# Fitting a nanobody to the sheet face of IalB

The target is invasion protein IalB, a pathogenesis-associated protein from Rhodobacterales; the sequence here may cover just one domain. The site is a face of β-strands bordered by loops and helix, with hydrophobic side chains interspersed among polar and charged ones.

Target sequence: MFHRPLSLALAASLALAAPALAQDEDQAEDGAAPQQQEQSPVEEMQPQAGELSMGQSADGSGEGGVGSTYIETEHGDWQQRCVRTEDGNDPCQLYQLLEDGNGNSVAEISVFALPDGQQAAAGATIITPLETLLTQQLTISVDDSQARRYPYTFCSQVGCFARIGFTPQEVTQLKRGADATVSIVPAAAPDDTVDLTVSLIGFTDGYEAVKAHNEEVRQ

The binder is a 122-residue nanobody (VHH), which starts as: EVQLVESGGGLVQPGRSLTLSCAASGFDYFEDQFGWYRQAPGKQRELVALILEVYTSYADSVKGRFTISRDNAKNSIYLQMNSLRPEDTALYYCAKREFTFTAKGVTSPIYWGQGTQVTVSS

Predicted starting complex, target first:
Amino acid sequence: MFHRPLSLALAASLALAAPALAQDEDQAEDGAAPQQQEQSPVEEMQPQAGELSMGQSADGSGEGGVGSTYIETEHGDWQQRCVRTEDGNDPCQLYQLLEDGNGNSVAEISVFALPDGQQAAAGATIITPLETLLTQQLTISVDDSQARRYPYTFCSQVGCFARIGFTPQEVTQLKRGADATVSIVPAAAPDDTVDLTVSLIGFTDGYEAVKAHNEEVRQ
Amino acid sequence: EVQLVESGGGLVQPGRSLTLSCAASGFDYFEDQFGWYRQAPGKQRELVALILEVYTSYADSVKGRFTISRDNAKNSIYLQMNSLRPEDTALYYCAKREFTFTAKGVTSPIYWGQGTQVTVSS
Repeated sequence: MFHRPLSLALAASLALAAPALAQDEDQAEDGAAPQQQEQSPVEEMQPQAGELSMGQSADGSGEGGVGSTYIETEHGDWQQRCVRTEDGNDPCQLYQLLEDGNGNSVAEISVFALPDGQQAAAGATIITPLETLLTQQLTISVDDSQARRYPYTFCSQVGCFARIGFTPQEVTQLKRGADATVSIVPAAAPDDTVDLTVSLIGFTDGYEAVKAHNEEVRQ
Repeated sequence: EVQLVESGGGLVQPGRSLTLSCAASGFDYFEDQFGWYRQAPGKQRELVALILEVYTSYADSVKGRFTISRDNAKNSIYLQMNSLRPEDTALYYCAKREFTFTAKGVTSPIYWGQGTQVTVSS
């Protein structure tokens, strides 16, 4: 029985059917039956390898409580995402979920206007997967223009954040563009880039709407 | 001038809950980051929870037990602490990181509150 340790291997294999646990790694990160169904359309929008927790209430109240997020409206390919407040003066940002060439949600971008008098006209937050190679920086190119590099600011369990200032000229370029490309470098494949398309359809209308709205909220 | 005033600390038994509050003065942009940090006796100050806009993150030791939240209308930040353990005993600090955006990057000074004591013991 030792050369065919089927009896010993079966007993150890049943304990080592724990490797069947390794087979469930893609499912086991969300684990149980409901977590495995997290690959449904709704669950596909939730964070996995490059996923970000966007649009959920920070206080865990769920539906419409203070601190929860909601989509006020859409502007072309952009969402105007707002945060519910007790007095109803809800701040908003332009938001877009970014997909790679295979349709996987990899990153996200939020854009907001800054108060007058700052050096930048707008700010943006781009959140990338934790496995991003930070020393290569994030690059942005509008309509195949020369790419510009931006440093990452910090990482958290949500992802790695690039907090970016745009000059008035750069905002004008975004308003005139058809799309932009955000490029990141995976830490595991440092010679590769992942190119993420940002649609600029609706950017001008959305940016101006959010800017005007937030000026009222900040007053 | 940024001022942060924590409240809600106290003595509680293990397994109980406590809510910390942080009142922020001055002007708060939605794009600013807030956090809760703690310092136990004889230890370095450590991050407990962060909130930036709608994004939250937690130290592994508190994940699932603590919840950070923010009410922008009240300029207030909260830490709901459930299932408290003796090892959660610490001085808890509220912190604000202001972001100033420029064409070349951001600067982000951090401001600290005075702290509120949480003691978890029988």

Residues are numbered sequentially along each chain, without an antibody numbering scheme. All structures are computed models, so every effect on binding is a prediction rather than a measurement. Each mutant is made from, and compared with, the working design, meaning the best one so far.

## CDR1 and the CDR3 loop

F30D is predicted to be severely damaging. Binder Phe30, in CDR1, rests against target Val83 and Pro91, whereas the Asp mutant cannot be placed reliably on the target. A short, charged side chain is probably a poor substitute for a ring on this nonpolar patch.

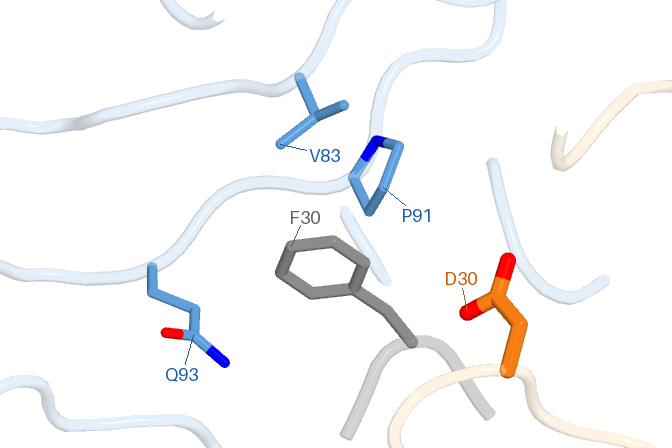
F30D laid onto the earlier pose near target Val83, Pro91 and Gln93, with the old side chain gray, the new one orange and target residues blue. Here and below, any dashes link polar atoms that lie close in one sampled model; some don't hold up in repeat predictions, and the text doesn't count them.

Predicted affinity increases with Q33M/P109K, which becomes the working design. In CDR1, Gln33 only grazes target Phe154, while Met33 packs against it, a good match of thioether and aromatic ring. CDR3 position 109 makes no lasting contact as either Pro or Lys. The pose also shifts, adding hydrogen bonds from binder Glu53 to target Thr125 and from binder Tyr55 to target Arg81. Met33 offers the more visible explanation, but neither mutation is tested alone.

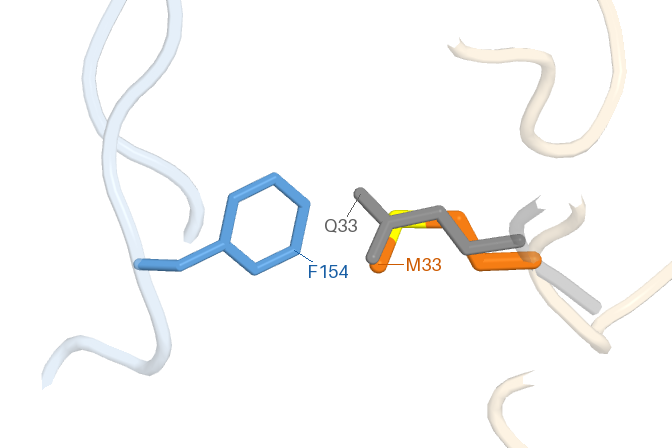
Q33M beside target Phe154.

T102G is predicted to be tolerated, with essentially no change. Thr102 in CDR3 leans on target Gln119, and Gly all but gives up that contact. Other contacts come and go as the pose adjusts, so the Thr side chain seems to contribute little overall. The working design keeps Thr102.

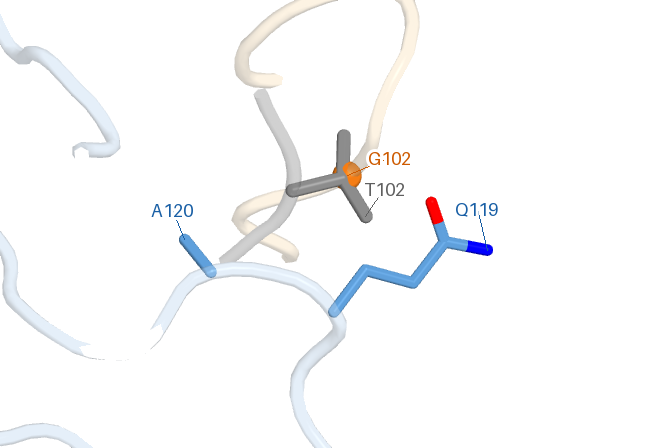
T102G beside target Gln119 and Ala120.

## CDR2 and CDR3 across the strands

V54M is predicted to stabilize the complex and is carried forward. Val54 in CDR2 touches target Thr69, Arg81, Val83 and Gln93. Met54 trades Gln93 for Cys82, and its backbone hydrogen-bonds to target Gln56. The longer, flexible side chain may settle better across the strands. The accompanying shift could also matter: binder Phe30 regains its packing on target Val83, though the bond from binder Tyr55 to target Arg81 goes.

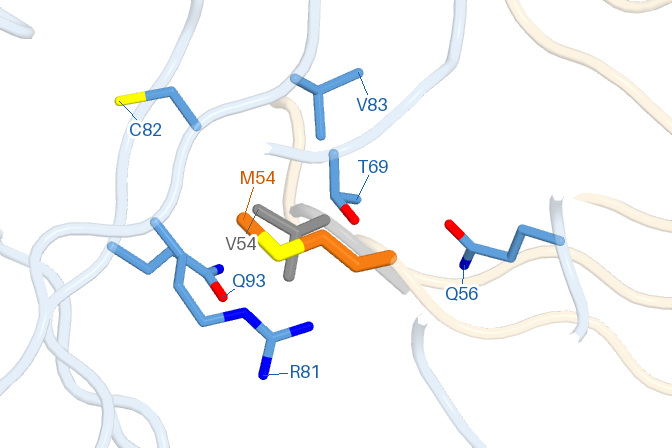
V54M among target Gln56, Thr69, Arg81, Cys82, Val83 and Gln93.

With M33L/F101Y, predicted affinity decreases. Binder Leu33 still packs against target Phe154. In CDR3, Phe101 occupies a largely nonpolar patch formed by target Phe112, Leu114, Gly123, Arg163, Ile164 and Gly165. Tyr101 keeps much of that packing and hydrogen-bonds to Arg163, but the pose moves and CDR1 loses contacts with target Pro115 and Gln93. Either mutation could be responsible, and the new hydrogen bond evidently does not compensate.

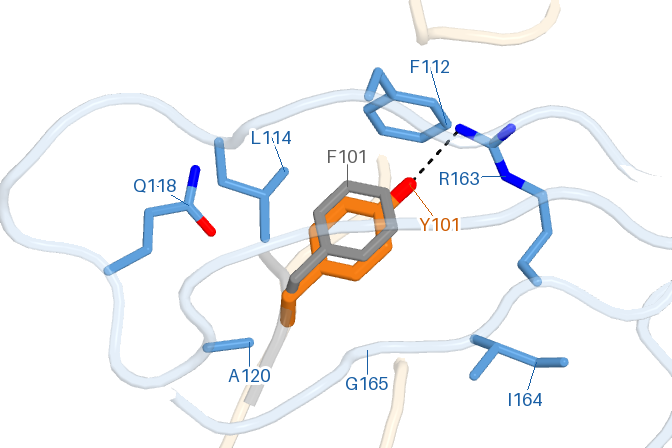
F101Y, from M33L/F101Y, near target Phe112, Leu114, Arg163 and Ile164.

L52Q is predicted to destabilize the complex greatly. Binder Leu52, in CDR2, nestles against target Phe154, Phe161 and Arg163, and Gln retains only Phe154. The likely cost is twofold: hydrophobic packing is lost, and a polar amide sits beside aromatic rings with no hydrogen bond to the target.

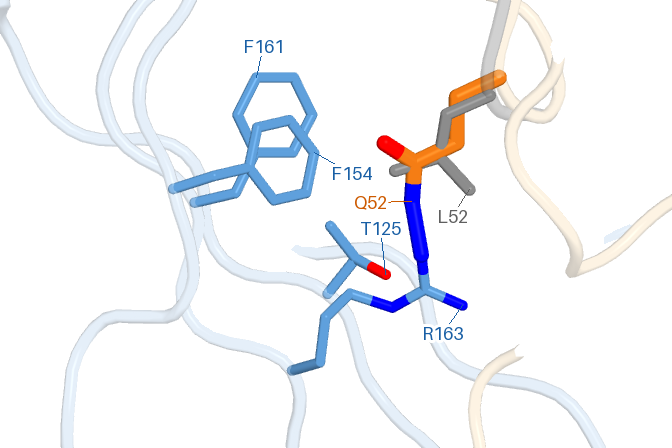
L52Q among target Thr125, Phe154, Phe161 and Arg163.

Predicted affinity decreases sharply for F101Y/I110L. Binder Tyr101 again hydrogen-bonds to target Arg163, and its backbone now bonds to target Gln118 and Ala120. CDR3 position 110 has no persistent contact before or after. Meanwhile, binder Leu52 loses its packing on target Arg163, as does binder Tyr55 on target Glu108. Both Tyr101 mutants fare poorly, which casts suspicion on the hydroxyl, but each carries a second mutation, and Leu110 might alter the loop indirectly.

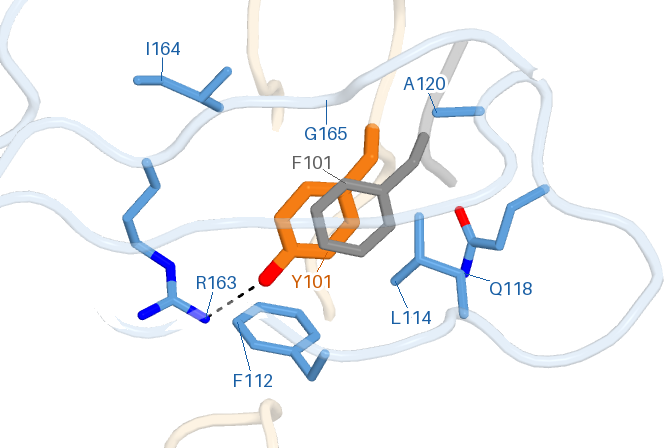
F101Y, from F101Y/I110L, near target Phe112, Leu114, Gln118, Ala120 and Arg163.

On its own, F101M is predicted to be damaging. Binder Met101 reaches target Phe112, Leu114 and Arg163 but misses Gly123, Ile164 and Gly165. Hydrophobicity alone appears insufficient here, since a broad, flat ring covers surface that a slender chain cannot. Phe101 stays.

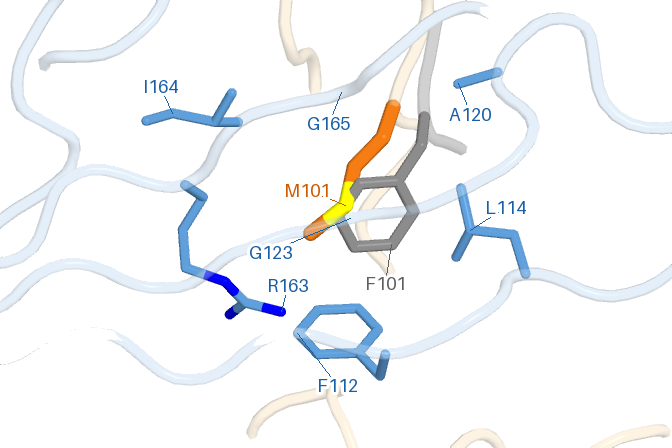
F101M with target Phe112, Leu114, Gly123, Arg163, Ile164 and Gly165.

## Around target Gln93 and Arg163

E53Y/F99E brings a large decrease in predicted affinity. Glu53 in CDR2 forms a salt bridge with target Arg163 and hydrogen-bonds to Gln93 and Thr125. Tyr53 finds other contacts around target Arg81, Val83 and Gln93 but gives up the salt bridge and Thr125. In CDR3, Phe99 lies against target Thr153 and Arg163; Glu99 forms its own salt bridge to Arg163 while losing Thr153. Moving the acid apparently cannot reproduce the original arrangement, although the separate costs are unknown.

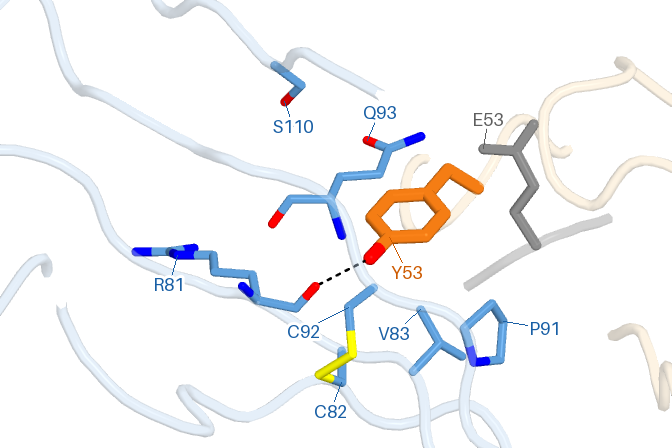
E53Y near target Arg81, Val83, Gln93 and Ser110.

F30S is predicted to be highly damaging. Binder Phe30 now covers target Val83, Pro91 and Gln93, while Ser merely brushes the latter two. Binder Glu53 also loses its hydrogen bond to Gln93. Since neutral Ser and charged Asp both do badly, losing the large hydrophobic ring is the likeliest shared cause.

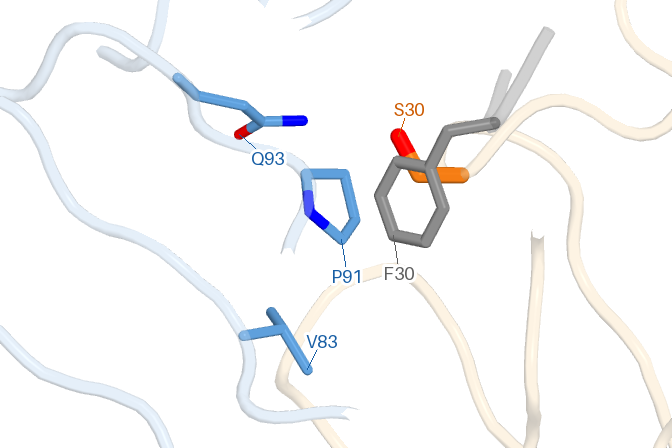
F30S beside target Val83, Pro91 and Gln93.

Y55L/F99M is predicted to destabilize the complex substantially. Tyr55 in CDR2 uses both its ring and its hydroxyl, packing against target Ile127 and Phe161 and hydrogen-bonding to Glu108. Leu55 keeps Phe161 and lies along the target's own Leu52, Ser53 and Met54, but loses Glu108 and Ile127. Binder Met99 scarcely reaches target Arg163 and leaves Thr153. Two aromatic side chains disappear together, so neither can take all the blame.

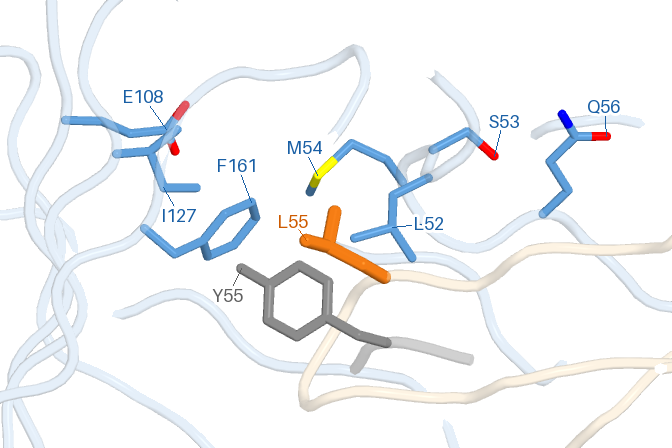
Y55L near target Leu52, Ser53, Met54, Glu108, Ile127 and Phe161.

E31L is predicted to be advantageous and joins the working design. Glu31 in CDR1 hydrogen-bonds to target Gln93, touches Phe112 and bonds through its backbone to Arg163. Leu31 instead packs against target Pro115 and Gln118 in a neighboring loop. CDR1 rearranges around it: binder Tyr29 moves from Pro115 to target Val83 and Pro91, binder Phe30 leaves Val83, and binder Asp28 gains a salt bridge with target Arg218. The benefit may come from this reseating as much as from the Leu contacts themselves.

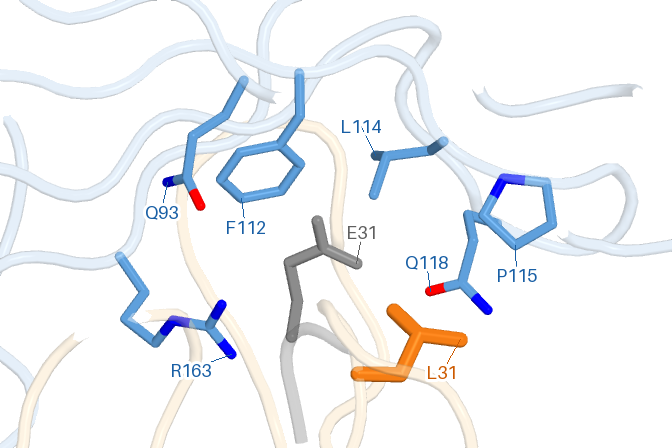
E31L among target Gln93, Phe112, Pro115, Gln118 and Arg163.

## Binder positions 99 and 54

Predicted affinity decreases steeply with F99L. Binder Phe99 packs against target Thr153 and Arg163, whereas Leu makes only glancing contact with Arg163. The disturbance reaches CDR2, where Glu53 loses its bonds to target Gln93 and Thr125. Aromatic rings pair well with arginine, and this single mutation suggests that the ring also helps hold the whole pose.

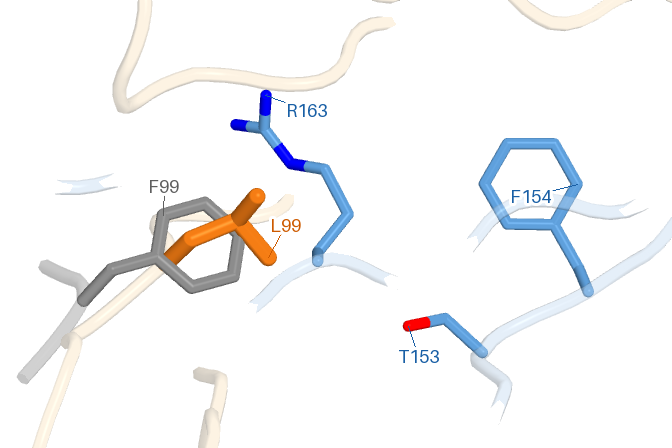
F99L beside target Thr153, Phe154 and Arg163.

M54E/F99D is predicted to be damaging. In the current pose, binder Met54 lies against target Arg81 and Tyr95, while Glu54 touches Thr69 instead. Binder Asp99 replaces the ring's packing with a salt bridge to target Arg163, and binder Glu53 loses its own bridge to that residue. The two acids may compete for one arginine, though the effect of position 54 cannot be separated out.

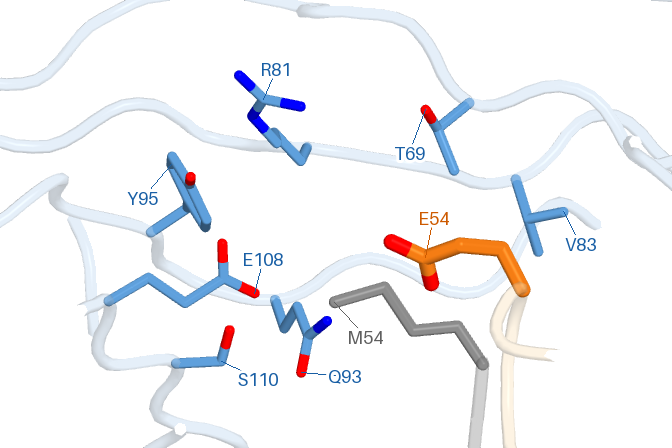
M54E near target Thr69, Arg81, Gln93 and Tyr95.

M54I leaves predicted affinity about unchanged. Binder Ile54 keeps target Tyr95 and exchanges Arg81 for Thr69 and Gln93. This stretch of sheet seems to accept more than one hydrophobic shape, and the working design retains Met54.

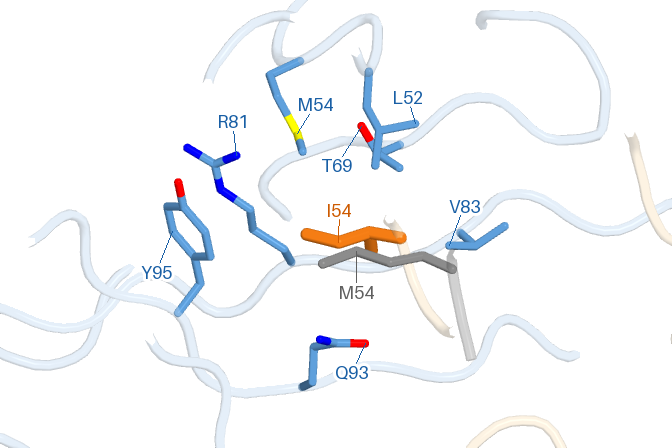
M54I near target Thr69, Arg81, Gln93 and Tyr95.

## The interface as a whole

The best design overall is E31L/Q33M/V54M/P109K, with a confidently modeled interface and a large increase in predicted affinity over the start.

Final sequence: EVQLVESGGGLVQPGRSLTLSCAASGFDYFLDMFGWYRQAPGKQRELVALILEMYTSYADSVKGRFTISRDNAKNSIYLQMNSLRPEDTALYYCAKREFTFTAKGVTSKIYWGQGTQVTVSS

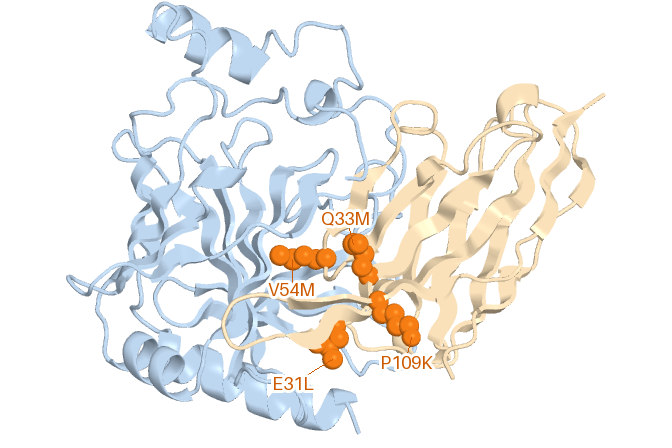
The final complex, with the target pale blue, the binder pale orange and the side chains of E31L/Q33M/V54M/P109K as orange spheres.

The predictions favor a binder that surrounds target Arg163 with hydrophobic side chains and offers it one well-placed acid. On the binder, that means Phe99 and Phe101 from CDR3, Leu52 against target Phe154 and Phe161, and Glu53 linking target Arg163, Gln93 and Thr125. Binder Tyr55 adds a ring and a hydrogen bond to target Glu108, although it and Glu53 are only changed in double mutants.

In CDR1, the models favor Phe at position 30 and Leu at 31, with Met33 supported as part of a pair with Lys109. There is some freedom at binder position 54, where Met or Ile serves, and at 102, where Thr or Gly does.

The changes to avoid, by these predictions, are small polar residues at binder position 30, a polar amide at 52, and loss of the ring at 99 or 101. Be wary too of trading packing for a new hydrogen bond or salt bridge to target Arg163 from positions 99 or 101, since every mutant that does so loses predicted affinity.